# Fitting a minibinder to a halobacterial thioredoxin-like protein

A methionine projects from a helix of the target, offering a binder a flexible, oily side chain among acidic neighbors. The target is a thiol-disulfide isomerase or thioredoxin from Halobacteria, possibly a single domain of it.

Target sequence: MSTRSDGKPVRLADADELDDLLAAEPLVLLELYTNGCGKCQAMEPVIGTVARVTDATVAMANPGDDMTLLDRFEVRSTPTFVLLRDGEQVATLADGFVETDRMVTFVESGGESER

Starting minibinder, 72 residues: QNYSRRARRLMAEAKRVKREVQRELPGSGPAELVSILFNQLHEAFVSGSLSDEKIRQKASALIAFMRKVLNQ

This is the structural model for those sequences.
Amino acid sequence: MSTRSDGKPVRLADADELDDLLAAEPLVLLELYTNGCGKCQAMEPVIGTVARVTDATVAMANPGDDMTLLDRFEVRSTPTFVLLRDGEQVATLADGFVETDRMVTFVESGGESER
Amino acid sequence: QNYSRRARRLMAEAKRVKREVQRELPGSGPAELVSILFNQLHEAFVSGSLSDEKIRQKASALIAFMRKVLNQ
């Protein structure tokens, strides 16, 4: 099954699509974003790079499309990044714009050195 | 679109609670997030692009979220 990590972030419509992805992919970097979020737009090239240079499947979901995501991931600002390993949340990063090197480190460390 | 009385009441309440978040947490990440989420829902409400049930569901969920933000 080679339909997932083709080096591009995946847009998810809702929690059900997220759950399907988590069942199929061992390491997921999830961005919680909103429309009209300038920092979220600025992150697009960064998460594109992360998808290409790490083993993570990068996914994007908008809590405006499915508000159950707000409580599930305790979203208080966007962008919020959640690292999920084997379907479990192992780290969260909500620092606004995050440079590529820092995001790659976040993904590769399993969130142990959040910065 | 002709939304039910309940949908209209929930949208009015969502607007009121959003204003409270903005008043209590001015300039914060949560206040900005709540504003964006409400604006997206309000656009759907004004345009009639969502069913009455979807409006009621989203408004109720947003109100619950905002009240949690206010209690944090």
């Amino acid at each position: 099954m080679s339909t997932r990590s083709d080096g591009k972030p995946v847009r998810l419509a809702d929690a059900d699509e997220l759950d399907d992805l988590l069942a199929a992919e061992p390491l997921v970097l999830l961005e919680l974003y909103t429309n009209g979020c300038g920092k979220c737009q600025a992150m697009e090239p960064v998460i594109g790079t992360v998808a290409r240079v790490t083993d993570a499947t990068v996914a994007m979901a908008n809590p405006g499309d499915d508000m159950t995501l707000l409580d599930r991931f305790e979203v208080r600002s966007t962008p919020t990044f959640v690292l999920l390993r084997d379907g479990e949340q192992v780290a969260t990063l909500a620092d606004g714009f995050v440079e590529t090197d820092r995001m790659v480190t976040f993904v590769e460390s399993g969130g142990e050195s959040e910065r | 679109q002709n939304y039910s009385r309940r949908a209209r009441r929930l949208m009015a309440e969502a607007k009121r609670v959003k204003r409270e978040v903005q008043r209590e947490l001015p300039g914060s990440g949560p206040a900005e997030l709540v504003s964006i989420l409400f604006n997206q829902l309000h656009e759907a409400f004004v345009s009639g692009s969502l069913s009455d049930e979807k409006i009621r569901q989203k408004a109720s969920a947003l109100i619950a979220f905002m009240r949690k933000v206010l209690n944090q």

In the starting design, the binder's third helix sets Ala61 and Leu62 against that methionine, Met67, and Phe65 against the target's Leu70 and Arg76. Its second helix lays Leu33 along the target loop from Val75 to Ser77.

All structures and outcomes here are computed rather than measured. Each mutant is made from, and compared with, the parent sequence, meaning the best design so far.

## Mutant 1: A61I

Would the A61I mutant bind the target more weakly than the parent sequence, or more strongly?

Prediction: Probably neither; the two are roughly equal. The larger isoleucine rests on target Met67, as alanine does. Binder Phe65 gains contact with target Val75, while binder Gln40 and Lys58 lose their hydrogen bonds to target Asp65. Gains and losses may cancel, and the parent sequence stays.

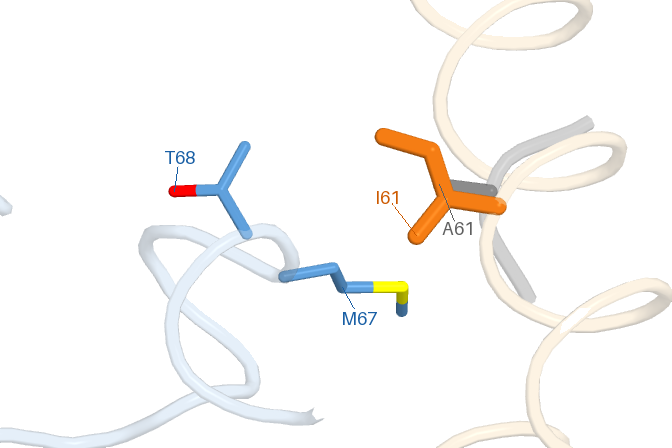
A61I beside target Met67 and Thr68, with the old side chain gray, the new one orange and target residues blue. Only one of the repeated predictions is pictured each time, with dashes for its possible hydrogen bonds; the text goes by what most predictions agree on, which may be fewer bonds.

## Mutant 2: K58T+F65Y

Does K58T+F65Y do anything to binding at all?

Prediction: Yes, it weakens it. Binder Lys58 hydrogen-bonds to the backbone of target Gly64 and Asp65, whereas the shorter threonine leans on target Met67, which binder Leu37 now also meets. Tyrosine at 65 keeps target Leu70 but trades contact with Arg76 for a hydrogen bond to the Val75 backbone. Either mutation could be responsible, and neither is kept.

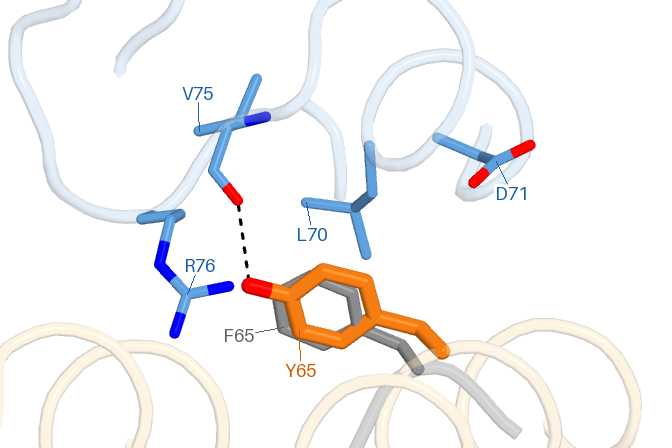
F65Y with target Leu70, Asp71, Val75 and Arg76.

## Mutant 3: L33Q

Does L33Q render the binder less effective at binding the target?

Prediction: Yes, far less effective. Leucine lies against target Val75, Arg76 and Ser77, but with glutamine the binder cannot be placed reliably. A polar amide probably substitutes poorly for a hydrocarbon against this loop. Leucine stays.

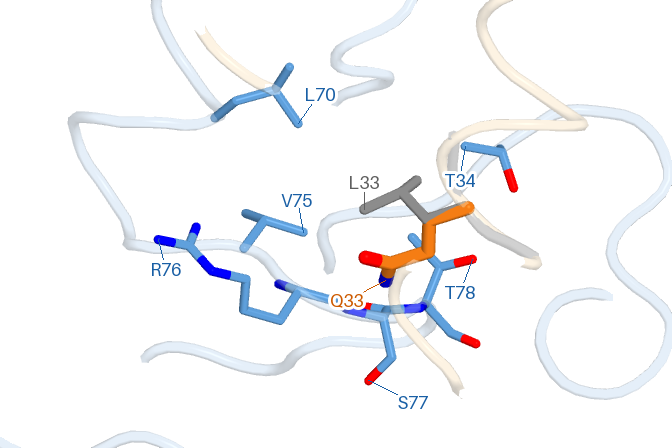
L33Q, laid onto the earlier design's pose, near target Val75, Arg76 and Ser77.

## Mutant 4: F65E

Would one anticipate the F65E mutant to bind less well than the parent sequence?

Prediction: Yes, much weaker binding is anticipated. Phenylalanine covers target Leu70 and Arg76, while the glutamate mutant finds no convincing way to dock. A negative charge probably sits badly against the target's nonpolar Leu70 and near its acidic Asp71. The mutation is dropped.

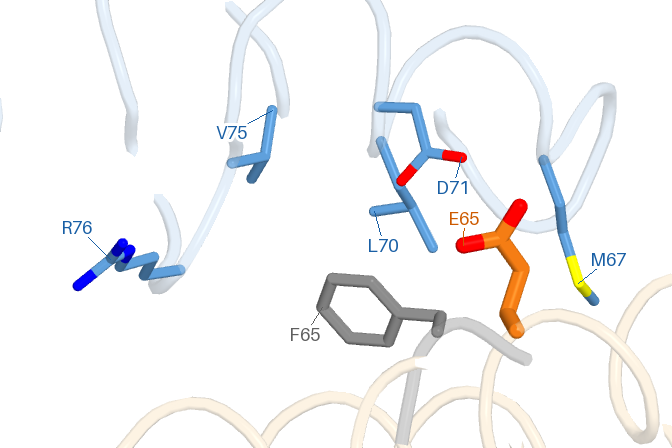
F65E with target Leu70, Asp71 and Arg76.

## Mutant 5: L33H+Q40T

Would L33H+Q40T make binding weaker or stronger?

Prediction: Much weaker, most likely. The pair replaces both the leucine on the target's Val75 loop and the glutamine that touches target Gly64 and hydrogen-bonds to Asp65. The resulting complex is too uncertain to show new contacts. The result echoes L33Q, although the shorter threonine may contribute. Both mutations are discarded.

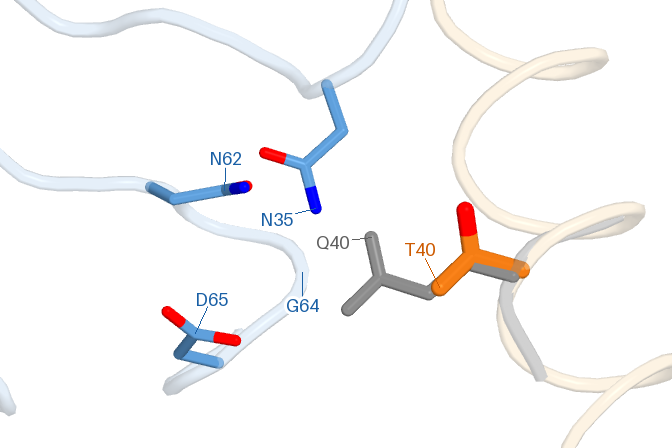
Q40T, laid onto the earlier design's pose, near target Asn35, Asn62, Gly64 and Asp65.

## Mutant 6: V69Y

Does V69Y have any effect on binding?

Prediction: Yes, it weakens it greatly. Tyrosine keeps valine's contact with target Arg76 and adds a hydrogen bond to the backbone of target Val75, so the contacts do not explain the loss. The ring may be too bulky here. Valine stays.

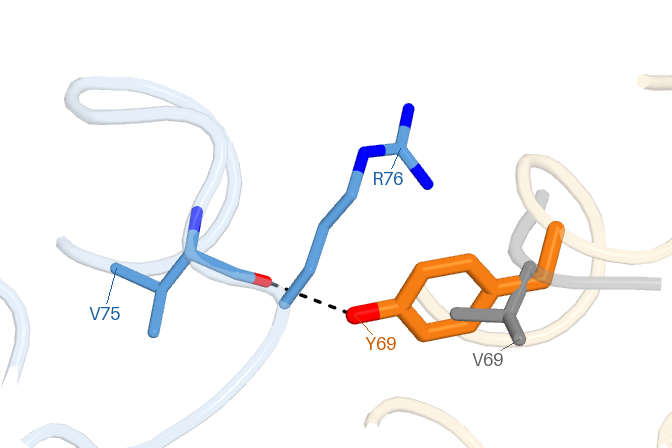
V69Y with target Val75 and Arg76.

## Mutant 7: A61I+F65H

Does A61I+F65H make the binder less effective?

Prediction: No, more effective. Isoleucine sits on target Met67, and histidine keeps phenylalanine's contact with target Leu70 while letting go of Arg76. Binder Lys58 now meets Met67 too, although it and binder Gln40 lose their hydrogen bonds to target Asp65.

Since A61I alone is neutral, histidine appears to make the difference when isoleucine is present. Its smaller, polar ring may suit a spot where nonpolar surface meets backbone and charged groups. Both mutations enter the parent sequence.

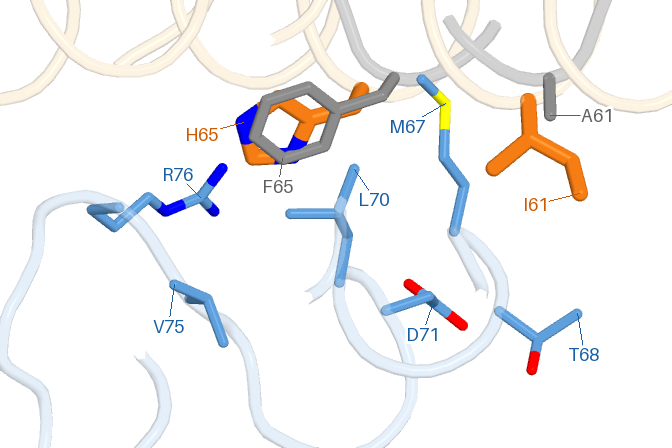
A61I+F65H with target Met67, Leu70, Asp71, Val75 and Arg76.

## Mutant 8: V69L

Would one expect the V69L mutant to bind less well than the parent sequence?

Prediction: No; one would expect better binding. In this parent, valine only grazes target Arg76. Leucine, one carbon longer, settles against it, probably supplying reach without tyrosine's bulk. V69L is carried forward.

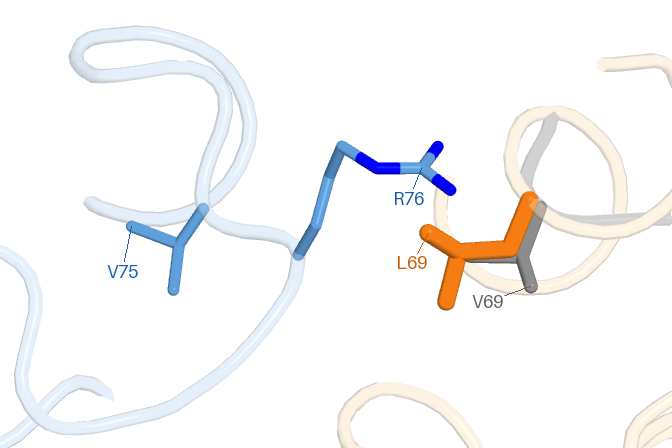
V69L with target Val75 and Arg76.

## Mutant 9: P30K

Would the P30K mutant hold the target more loosely or more tightly?

Prediction: Probably neither. Proline and lysine both lie against target Arg76, and binder Gln40 regains its hydrogen bond to target Asp65 without evident benefit. Position 30 seems tolerant, even of a positive charge beside arginine. The parent sequence keeps proline.

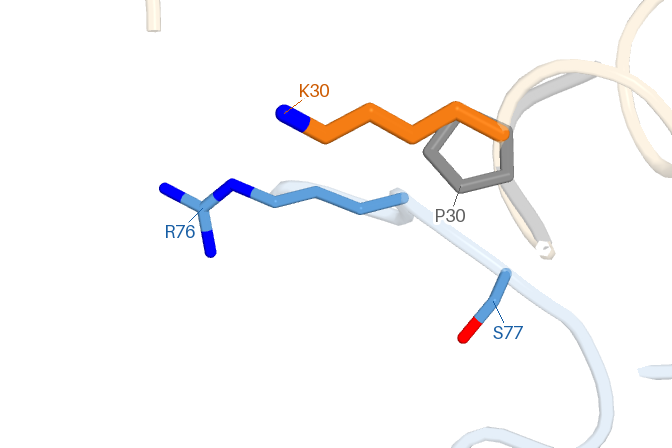
P30K with target Arg76 and Ser77.

## Mutant 10: K58A

Does K58A do anything to binding?

Prediction: Not really, it is neutral. Alanine gives up lysine's hydrogen bonds to the backbone of target Gly64 and Asp65 and hardly reaches Met67. Meanwhile, binder Leu37 meets Met67 and binder Gln40 bonds to Asp65, which may compensate. Lysine stays, though it appears dispensable.

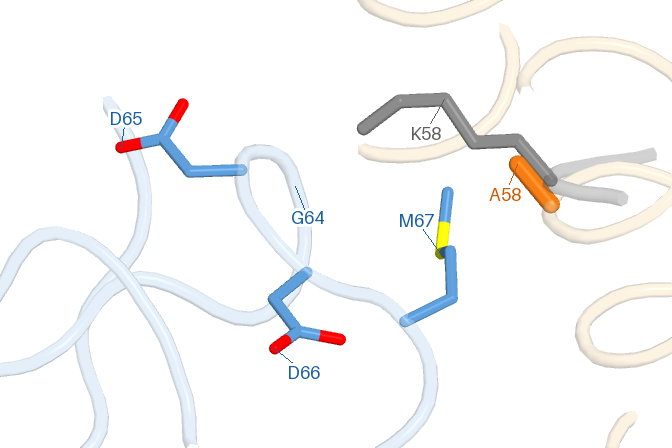
K58A with target Gly64, Asp65, Asp66 and Met67.

## Mutant 11: I61A

Does I61A leave the binder less effective?

Prediction: Yes, far less effective. Both side chains touch target Met67, but isoleucine presumably covers more of it. The same two residues are about equal in the starting design, so the value of bulk here seems to depend on the surroundings, which now include binder His65 and Leu69. Isoleucine is retained.

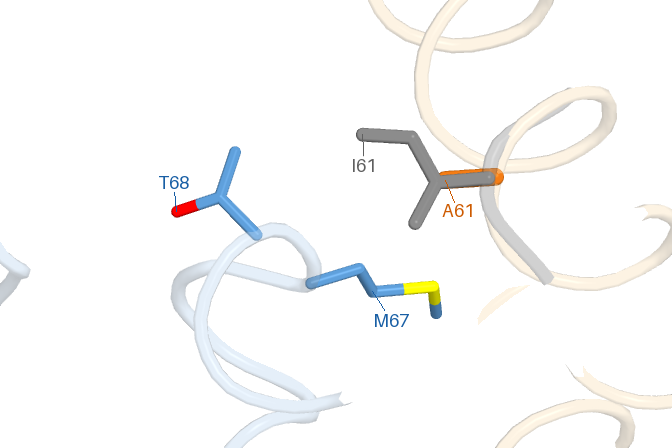
I61A with target Met67 and Thr68.

## Mutant 12: G29A

Would one anticipate poorer binding from G29A?

Prediction: Yes, weaker binding is anticipated. Glycine and alanine both merely brush target Arg76 and Ser77, so the contacts offer no explanation. Glycine may allow a backbone shape before binder Pro30 that alanine disfavors. The mutation is dropped.

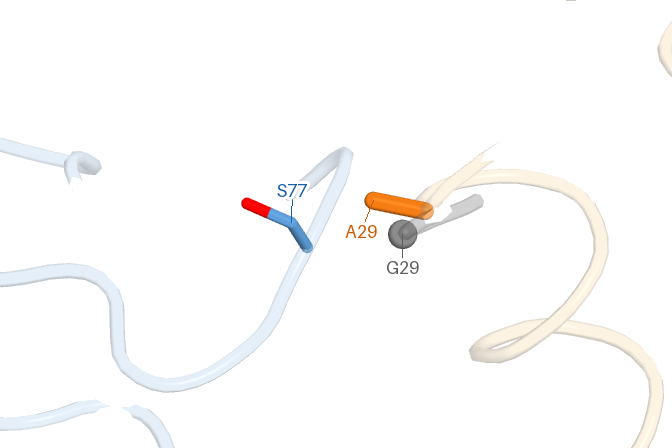
G29A with target Ser77.

## Mutant 13: I61Y+K68A

Would the I61Y+K68A mutant bind more weakly than the parent sequence, or more strongly?

Prediction: Much more weakly, most likely. Tyrosine keeps target Met67 and extends to Thr68, while alanine forfeits lysine's salt bridge with target Asp71. Binder Ile36 gains target Gly36 and binder Leu37 loses target Pro63, suggesting a shifted fit. The large ring, the missing charge or both could be at fault, and neither mutation is kept.

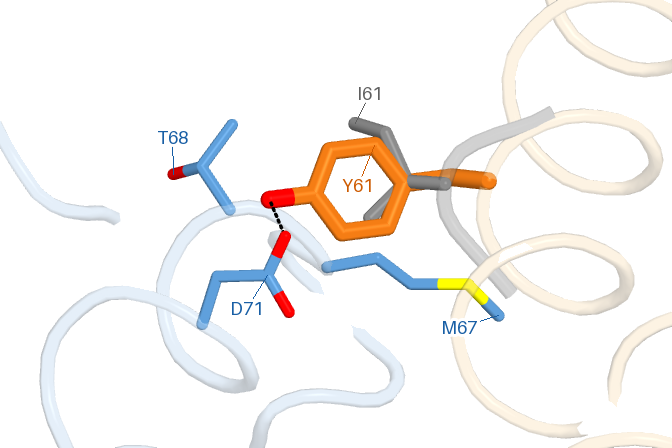
I61Y with target Met67, Thr68 and Asp71.

## Mutant 14: S47A+H65F

Does S47A+H65F change binding at all?

Prediction: Yes, it weakens it. In this parent, histidine touches target Leu70 and hydrogen-bonds to Asp71 and the Val75 backbone; phenylalanine keeps only Leu70. Binder Leu33 also loses target Ser77, and binder Gln72 its hydrogen bond to target Arg76, though binder Gln40 regains target Asp65. Position 47 has no lasting target contact either way, making H65F the likelier cause, but it is not tested alone. The parent sequence stands.

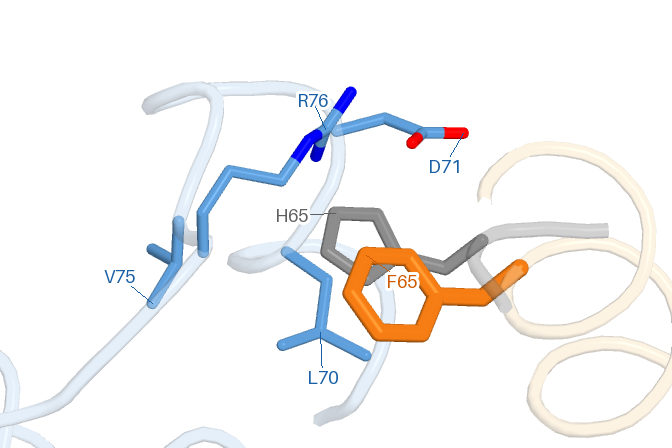
H65F with target Leu70, Asp71, Val75 and Arg76.

## Mutant 15: I36N

Does I36N render the binder less effective?

Prediction: No, more effective. Isoleucine simply rests on target Thr34, whereas asparagine also hydrogen-bonds to it. One helical turn away, binder Gln40 gains hydrogen bonds to target Asn35, Asn62 and Asp65. This polar network probably outweighs binder Leu33's lost contact with target Ser77. I36N joins the parent sequence.

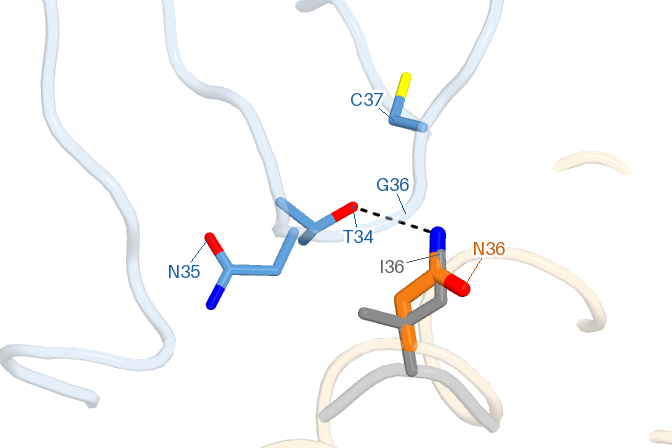
I36N with target Thr34, Asn35, Gly36 and Cys37.

## Mutant 16: I61L

Would one expect the I61L mutant to bind less well?

Prediction: No, comparable binding is expected. Leucine lies on target Met67 as isoleucine does, suggesting that size and nonpolar character matter more than where the side chain branches. Isoleucine stays.

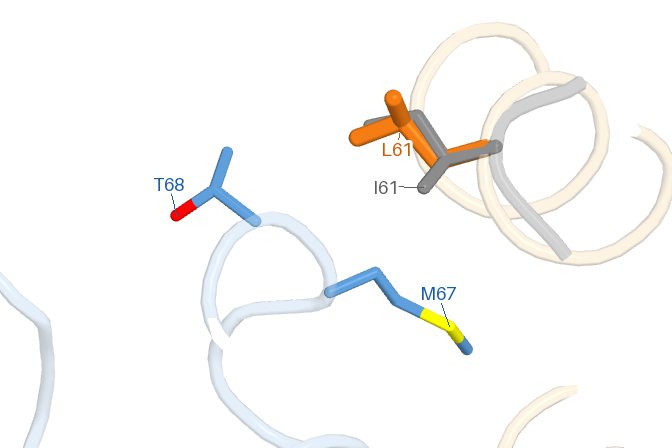
I61L with target Met67 and Thr68.

## The resulting design

The best design carries I36N+A61I+F65H+V69L. It is predicted to bind far better than the starting design, and its interface is modelled with confidence.

Final sequence: QNYSRRARRLMAEAKRVKREVQRELPGSGPAELVSNLFNQLHEAFVSGSLSDEKIRQKASILIAHMRKLLNQ

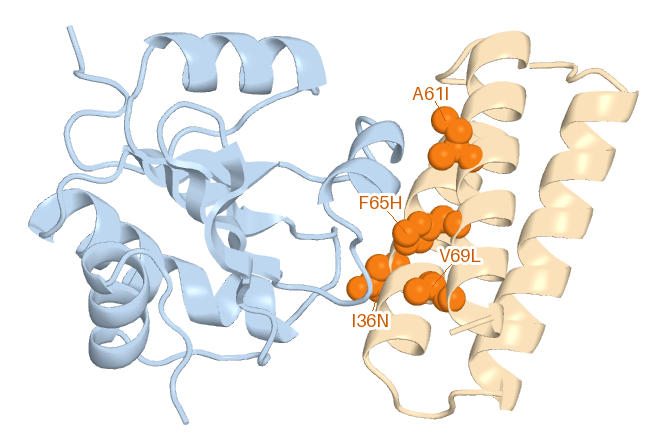
The whole final complex, with the target pale blue, the binder pale orange and side chains that differ from the start as orange spheres.

## What this target wants

Around target Met67, the predictions favor a nonpolar cluster of binder Leu41, Leu62 and either isoleucine or leucine at 61. Beside it, they favor histidine at binder position 65, which can both cover target Leu70 and hydrogen-bond to the Val75 backbone. Binder Lys68 pairs with target Asp71, though its contribution is never isolated.

At target Arg76, the predictions favor leucines at binder positions 33 and 69. Toward the target's polar loops around Thr34 and Asn62, they favor amides, supplied by binder Asn36 and Gln40. Binder positions 30 and 58 each tolerate the single substitution tried there, while 29 does better as glycine than as alanine.

The predictions argue against polar replacements for the binder's Leu33, glutamate at 65, tyrosine at 69, and alanine at 61 once His65 and Leu69 are in place.